Researcher: The target is a bacterial DUF1840 domain-containing protein: MVVTFSTKAYANITMMGDVAKDMLKIMGHSGTVPGAFQPRDLPSALSNLQQAVDSSKAAEQDPKEGEFKPGLSQRALPLINLLKAAIDANADVMWDGK

The starting design is an 86-residue minibinder: HMSPREFYRKYRRVIQQVIAVFLTLPEDDEEIRRAAARAGRRLARAILRGDAGAFRRALEEWLEEEPDLADAVEVLLEELEKVEAQ

In silico complex, binder last:
Amino acid sequence: MVVTFSTKAYANITMMGDVAKDMLKIMGHSGTVPGAFQPRDLPSALSNLQQAVDSSKAAEQDPKEGEFKPGLSQRALPLINLLKAAIDANADVMWDGK
Amino acid sequence: HMSPREFYRKYRRVIQQVIAVFLTLPEDDEEIRRAAARAGRRLARAILRGDAGAFRRALEEWLEEEPDLADAVEVLLEELEKVEAQ
Repeated sequence: MVVTFSTKAYANITMMGDVAKDMLKIMGHSGTVPGAFQPRDLPSALSNLQQAVDSSKAAEQDPKEGEFKPGLSQRALPLINLLKAAIDANADVMWDGK
Repeated sequence: HMSPREFYRKYRRVIQQVIAVFLTLPEDDEEIRRAAARAGRRLARAILRGDAGAFRRALEEWLEEEPDLADAVEVLLEELEKVEAQ
């Protein structure tokens, strides 16, 4: 299963479904799919996700040699950018599964 | 072919969506990782050449090579179709 986050203000962001549900829970949502944030929900969602990223950088280990395992900071970056763009545009953010 | 800069400008949203899929792939599946590496090289080559046909073919080949990612790659192809209709 994959989840696509969308807003009129940014490119669609598609993630593997387990990663997407983890992101939603970090943002303060139950993790149910489909769903939406209204513009008023976005600042706290962004703040929660950014705080989790900041905390994870303190605990993240460097990737083992020859290994590509993106940490939370890398995985969350596209969604952080989507949230920032939606805040600036005062737009909804929606997500749906496939 | 268009220039790489023109290609990125037109295809920016699809490229960003492709990157997000790559960042969240299952890391414990060697077959998935190898197919993704091939797709990544083909996509990068298409971008560097401004070759929209090659970009589409790289996604189509990824869909054929890795059925376990069909849902993800189909979403990418649907987004690409929107750009091509512009």

Where do they meet?

Modeller: The binder's first helix lies along target residues Tyr10 to Met16, a loop and strand, and reaches Val19, Pro70 and Pro78. Its fourth helix meets the target's Val2, Asn12, Thr14 and Lys98. All structures here are computed, and the binding effects are predicted by scoring them, not measured.

Researcher: What does Arg13Trp do? This first-helix arginine rests against the target's Tyr10 and Ala11.

Modeller: It scores below the starting design. Tryptophan touches the same residues, but the backbone hydrogen bond between binder Val21 and target Thr14 is lost. The bulky ring may shift the helix.

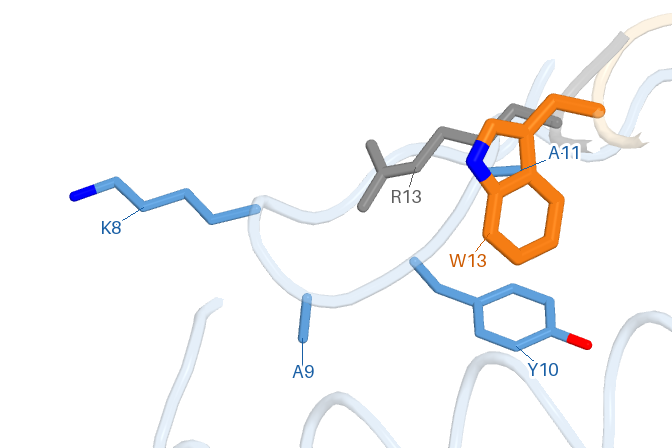
Arg13Trp, with the old side chain gray, the new one orange and target residues, including Tyr10 and Ala11, blue. Throughout, dashed lines are the polar contacts of just the one model drawn; some don't hold up in repeat predictions, and the text doesn't count them.

Researcher: And Val75Asn, in the fourth helix, where valine touches target Thr14 and Lys98?

Modeller: That candidate scores far below the start. It has no reliable modelled placement, so its contacts are unknown. Possibly a polar amide is costly where valine provided nonpolar packing.

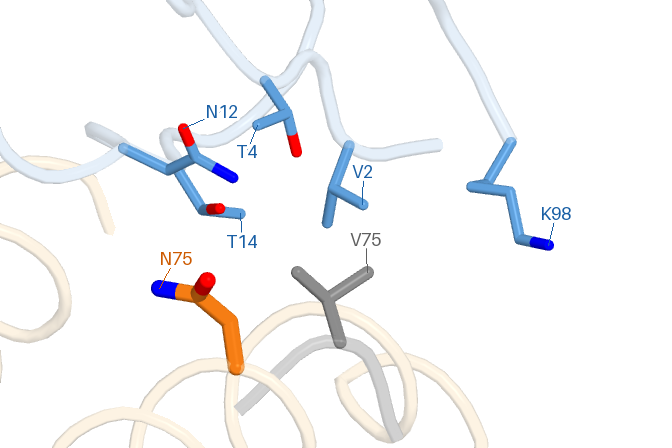
Val75Asn beside target Val2, Thr14 and Lys98.

Researcher: How about Arg13Lys, replacing the arginine against target Tyr10 and Ala11?

Modeller: It scores below the start. Lysine keeps the positive charge and the contact with target Ala11 but loses Tyr10, which may matter in this version of the binder.

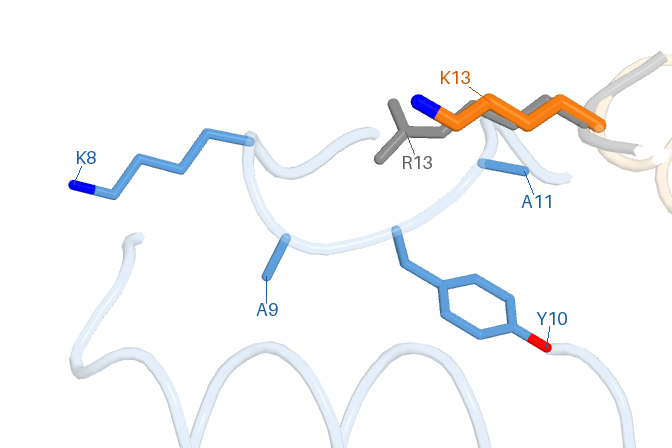
Arg13Lys near target Tyr10 and Ala11.

Researcher: Leu23Val shortens a first-helix side chain lying on target Pro70 and Pro78. What happens?

Modeller: The score falls far below the start. Valine touches target Arg75 instead, and hydrogen bonds disappear from binder Gln17 and Val21 to target Thr14, and from binder Glu79 to target Asn12. Such scattered losses suggest that the whole binder sits differently.

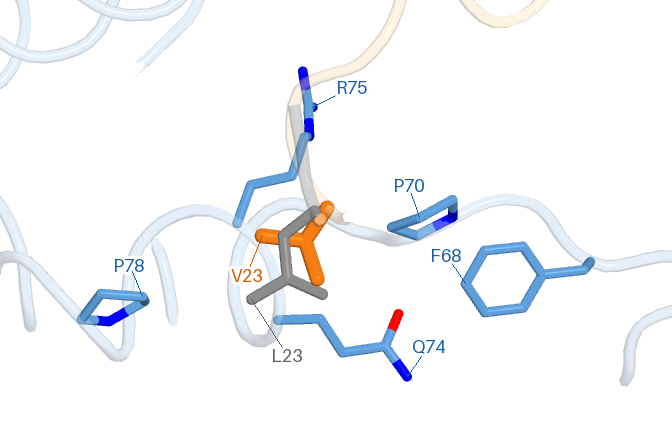
Leu23Val with target Pro70, Arg75 and Pro78.

Researcher: What about Thr24Ser? At the end of the first helix, threonine touches target Met15, Met16 and Val19 and hydrogen-bonds to the Met16 backbone.

Modeller: It scores far above the start and becomes the best design so far. Serine keeps all those contacts, and binder Leu25 now meets target Met16. Removing the methyl group while keeping the hydroxyl probably permits a closer fit.

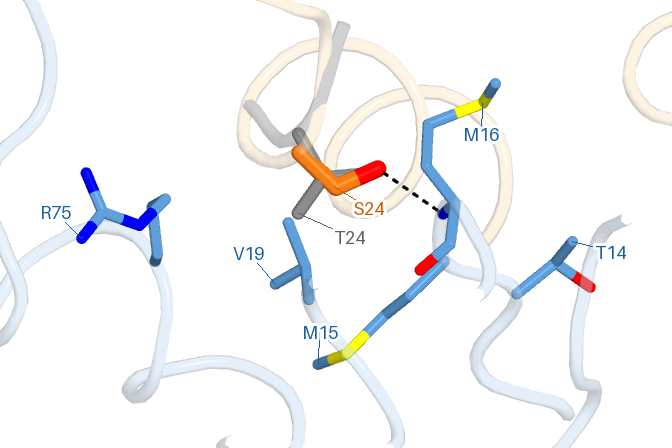
Thr24Ser among target Met15, Met16 and Val19.

Researcher: With Ser24 carried forward, how does Gln17Asn fare? This first-helix glutamine touches target Asn12 and hydrogen-bonds to Thr14.

Modeller: It scores above the best design so far and is kept. Asparagine lies against target Asn12, Ile13 and Thr14, retains the Thr14 hydrogen bond and adds bonds to the Asn12 and Thr14 backbone. Binder Glu79 also settles against target Asn12. Being one carbon shorter seems to place the amide better along the strand.

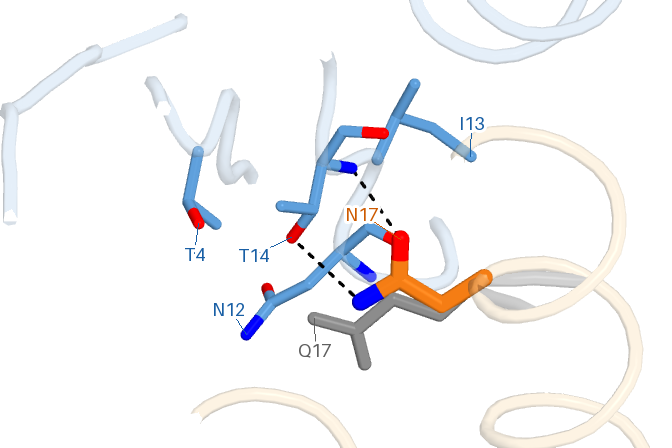
Gln17Asn alongside target Asn12, Ile13 and Thr14.

Researcher: What does Leu23Val do with Ser24 and Asn17 in place? Leucine now touches target Pro70, Gln74, Arg75 and Pro78.

Modeller: Here it scores about level with the best design so far, and leucine stays. Valine keeps those contacts except Pro70. The earlier changes may anchor the helix well enough to tolerate a shorter side chain.

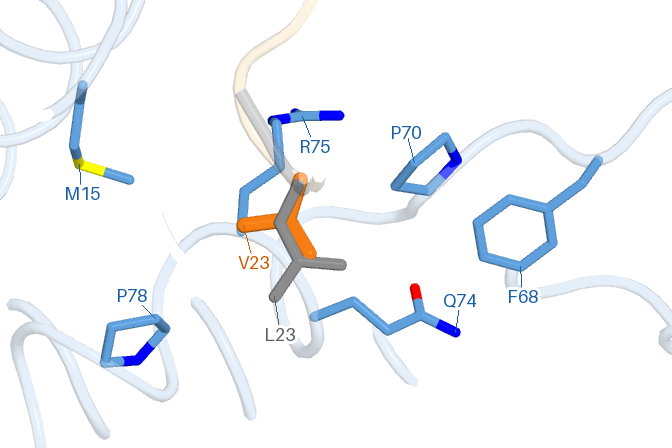
Leu23Val near target Pro70, Gln74, Arg75 and Pro78.

Researcher: And Arg13Lys in this design? Arginine touches target Tyr10 and Ala11 and now hydrogen-bonds to the Tyr10 backbone.

Modeller: The score is essentially unchanged, so arginine remains. Lysine again touches only target Ala11, suggesting that this position's contact with Tyr10 is dispensable here.

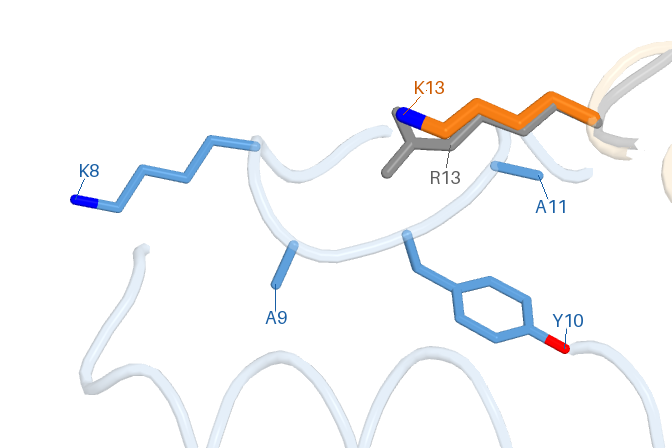
Arg13Lys beside the target loop from Lys8 to Ala11.

Researcher: Ala20Leu enlarges a first-helix residue facing target Ile13 and Pro78. How does it score?

Modeller: Far below the best design so far. Leucine touches the same pair, and binder Ala72 gains contact with target Val2. However, binder Gln16 leaves target Ala11, binder Asn17 stops packing against target Asn12, and binder Val21 loses its backbone bond to target Thr14. The larger side chain probably wedges the helix away from the strand.

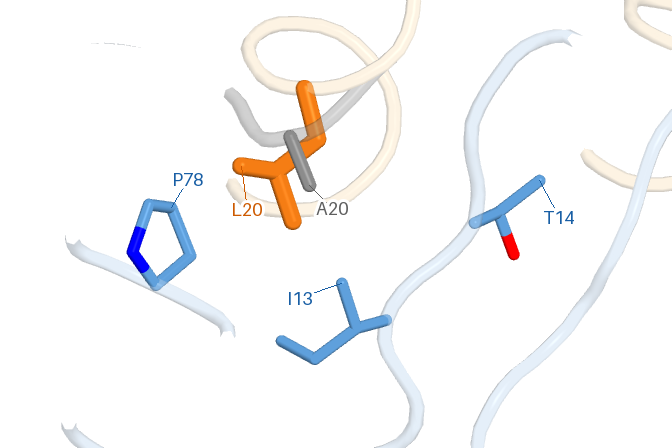
Ala20Leu with target Ile13, Thr14 and Pro78.

Researcher: What of Arg13Glu, reversing the charge of the residue touching target Tyr10 and Ala11?

Modeller: This candidate scores below the best design so far. Glutamate touches only target Ala11, which binder Gln16 no longer reaches, and binder Asn17 loses its contacts with target Asn12. Since lysine is tolerated in this same design, the negative charge may be responsible.

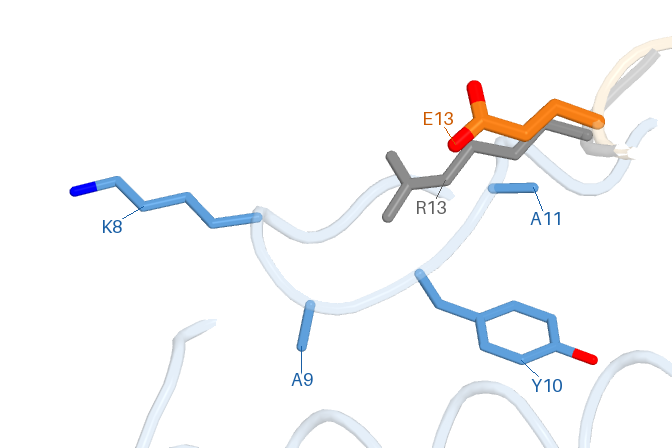
Arg13Glu near target Lys8, Tyr10 and Ala11.

Researcher: How does Gln16Ile do? That first-helix glutamine rests on target Ala11.

Modeller: It scores above the best design so far and joins Ser24 and Asn17. Isoleucine touches both target Tyr10 and Ala11, although binder Asn17 loses its bond to the target's Asn12 backbone. Nonpolar packing against the loop plausibly outweighs that loss.

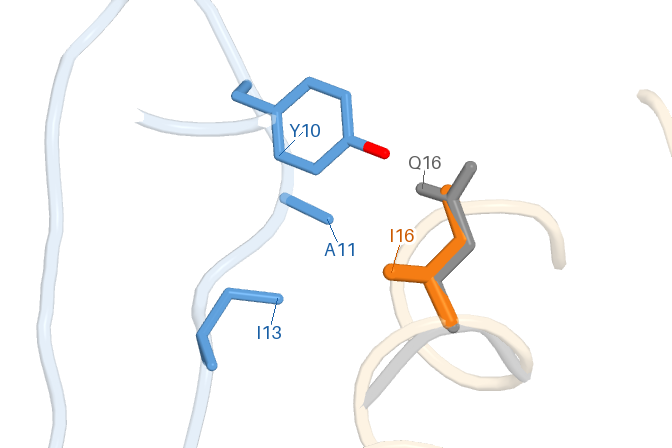
Gln16Ile beside target Tyr10, Ala11 and Ile13.

Researcher: And Phe22Tyr, where the first-helix phenylalanine only grazes target Phe68?

Modeller: It scores about the same and is not kept. Tyrosine makes no consistent contact with the target, so its added hydroxyl appears to have little to contribute.

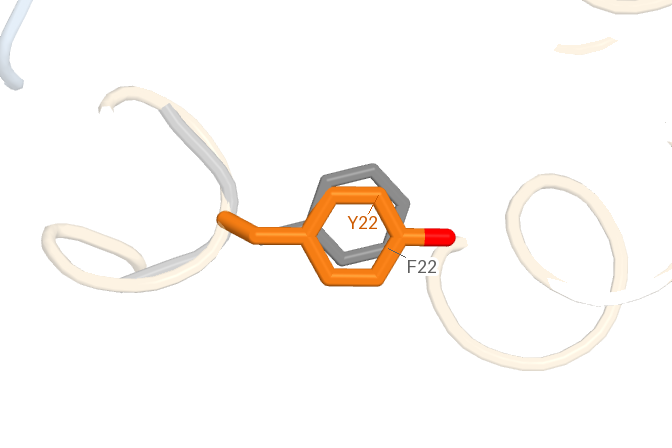
Phe22Tyr, with no target residue close enough to be drawn.

Researcher: What happens with Ser24Glu? Serine sits against target Met15, Met16 and Val19, hydrogen-bonded to the Met16 backbone.

Modeller: The score drops far below the best design so far. No dependable arrangement of the complex emerges. A long, charged side chain probably cannot fit a largely nonpolar spot where even threonine seems too big.

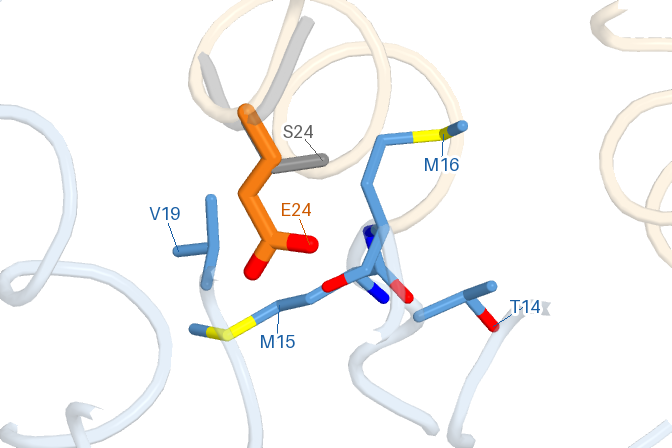
Ser24Glu laid onto the earlier design's pose, with target Met15, Met16 and Val19.

Researcher: Asp71Glu lengthens a fourth-helix residue touching target Val2. What is the result?

Modeller: It scores on a par with the best design so far, and aspartate stays. Glutamate keeps target Val2 and hydrogen-bonds to the target's Met1 backbone, while binder Val75 regains target Lys98. Contacts with chain ends, which are often mobile, may be worth little.

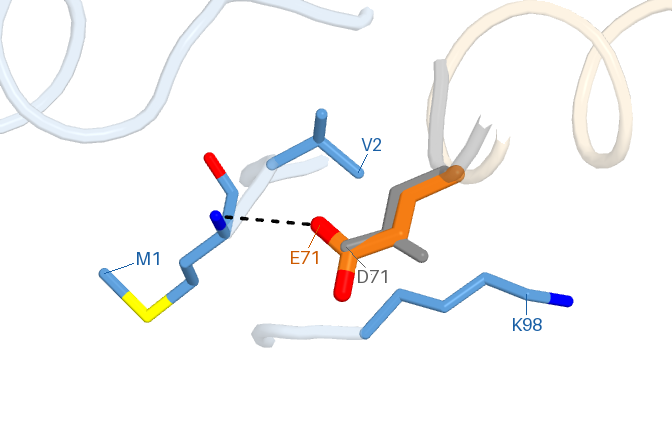
Asp71Glu with target Met1, Val2 and Lys98.

Researcher: How does Arg13Lys fare with binder Ile16 present? Arginine still touches target Tyr10 and Ala11.

Modeller: The score holds about steady, and arginine is retained. Lysine reaches only target Ala11, so again the rest of the interface seems able to absorb the loss.

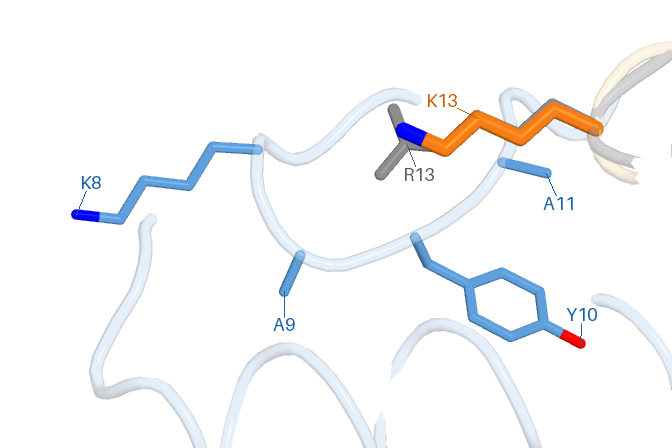
Arg13Lys alongside target Ala9, Tyr10 and Ala11.

Researcher: What about Asn17Ile? Asparagine lies along target Asn12, Ile13 and Thr14, hydrogen-bonding to the backbone and side chain of Thr14.

Modeller: That scores below the best design so far. Isoleucine touches only target Asn12. Its side chain cannot form hydrogen bonds, which likely leaves polar groups on the strand without a partner.

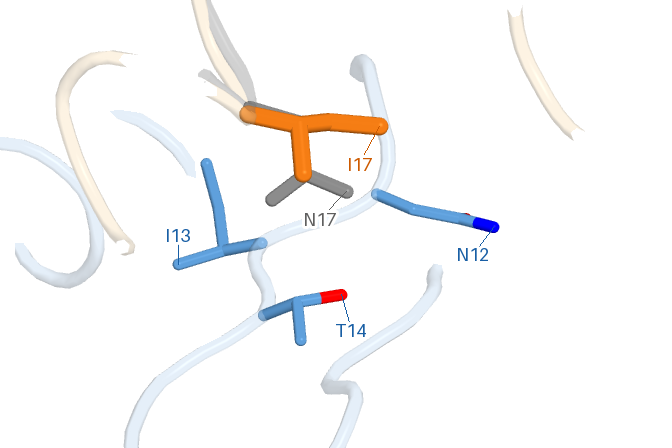
Asn17Ile near target Asn12, Ile13 and Thr14.

Researcher: And Glu79Leu? This fourth-helix glutamate touches target Asn12 and hydrogen-bonds to it.

Modeller: It scores far below the best design so far. Leucine finds no lasting target contact, and binder Ile16 loses target Tyr10 and Ala11. Binder Asn17 regains a bond to the target's Asn12 backbone but stops packing against that residue. The glutamate may help hold this loop against the binder.

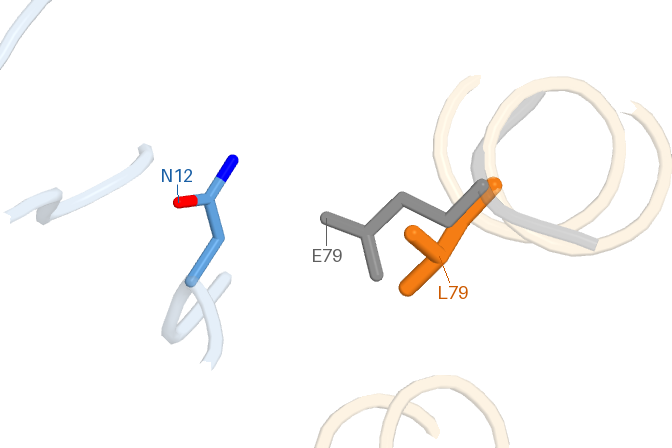
Glu79Leu beside target Asn12.

Researcher: Glu27Pro replaces a loop residue that forms a salt bridge with target Arg75. How does it compare?

Modeller: It scores roughly level and is not carried forward. Proline touches target Lys69 instead. Either the salt bridge adds little or the new contact offsets its loss.

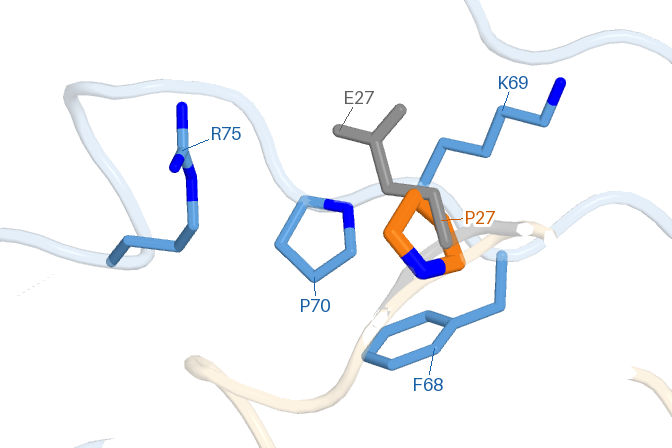
Glu27Pro with target Lys69 and Arg75.

Researcher: Which design is best overall?

Modeller: The one combining Thr24Ser, Gln17Asn and Gln16Ile, which scores far above the start and has a confidently predicted interface: HMSPREFYRKYRRVIINVIAVFLSLPEDDEEIRRAAARAGRRLARAILRGDAGAFRRALEEWLEEEPDLADAVEVLLEELEKVEAQ

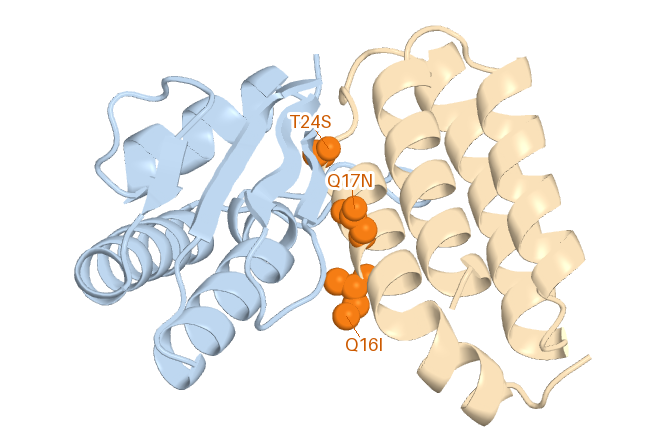
The final complex, with the target pale blue, the binder pale orange and side chains that differ from the start as orange spheres.

Researcher: What does this target want from a binder?

Modeller: The predictions favor a helix fitted closely to the target's strand from Ile13 to Met16. That means small binder residues at two positions: Ala20 against target Ile13 and Pro78, and Ser24 bonding to the target's Met16 backbone. They favor polar partners nearby, with binder Asn17 bonding to target Thr14 and binder Glu79 to target Asn12. Nonpolar side chains suit binder position 16, where isoleucine covers target Tyr10 and Ala11, and position 75, where valine meets target Thr14.

They disfavor leucine at binder position 20, larger residues than serine at 24, hydrophobic replacements at 17 or 79, asparagine at 75, and tryptophan or glutamate at 13. Every candidate that loses the backbone bond between binder Val21 and target Thr14 also scores lower. Binder positions 22, 27 and 71 tolerate the changes tried, while Lys13 and Val23 are tolerated only in designs that already carry Ser24 and Asn17.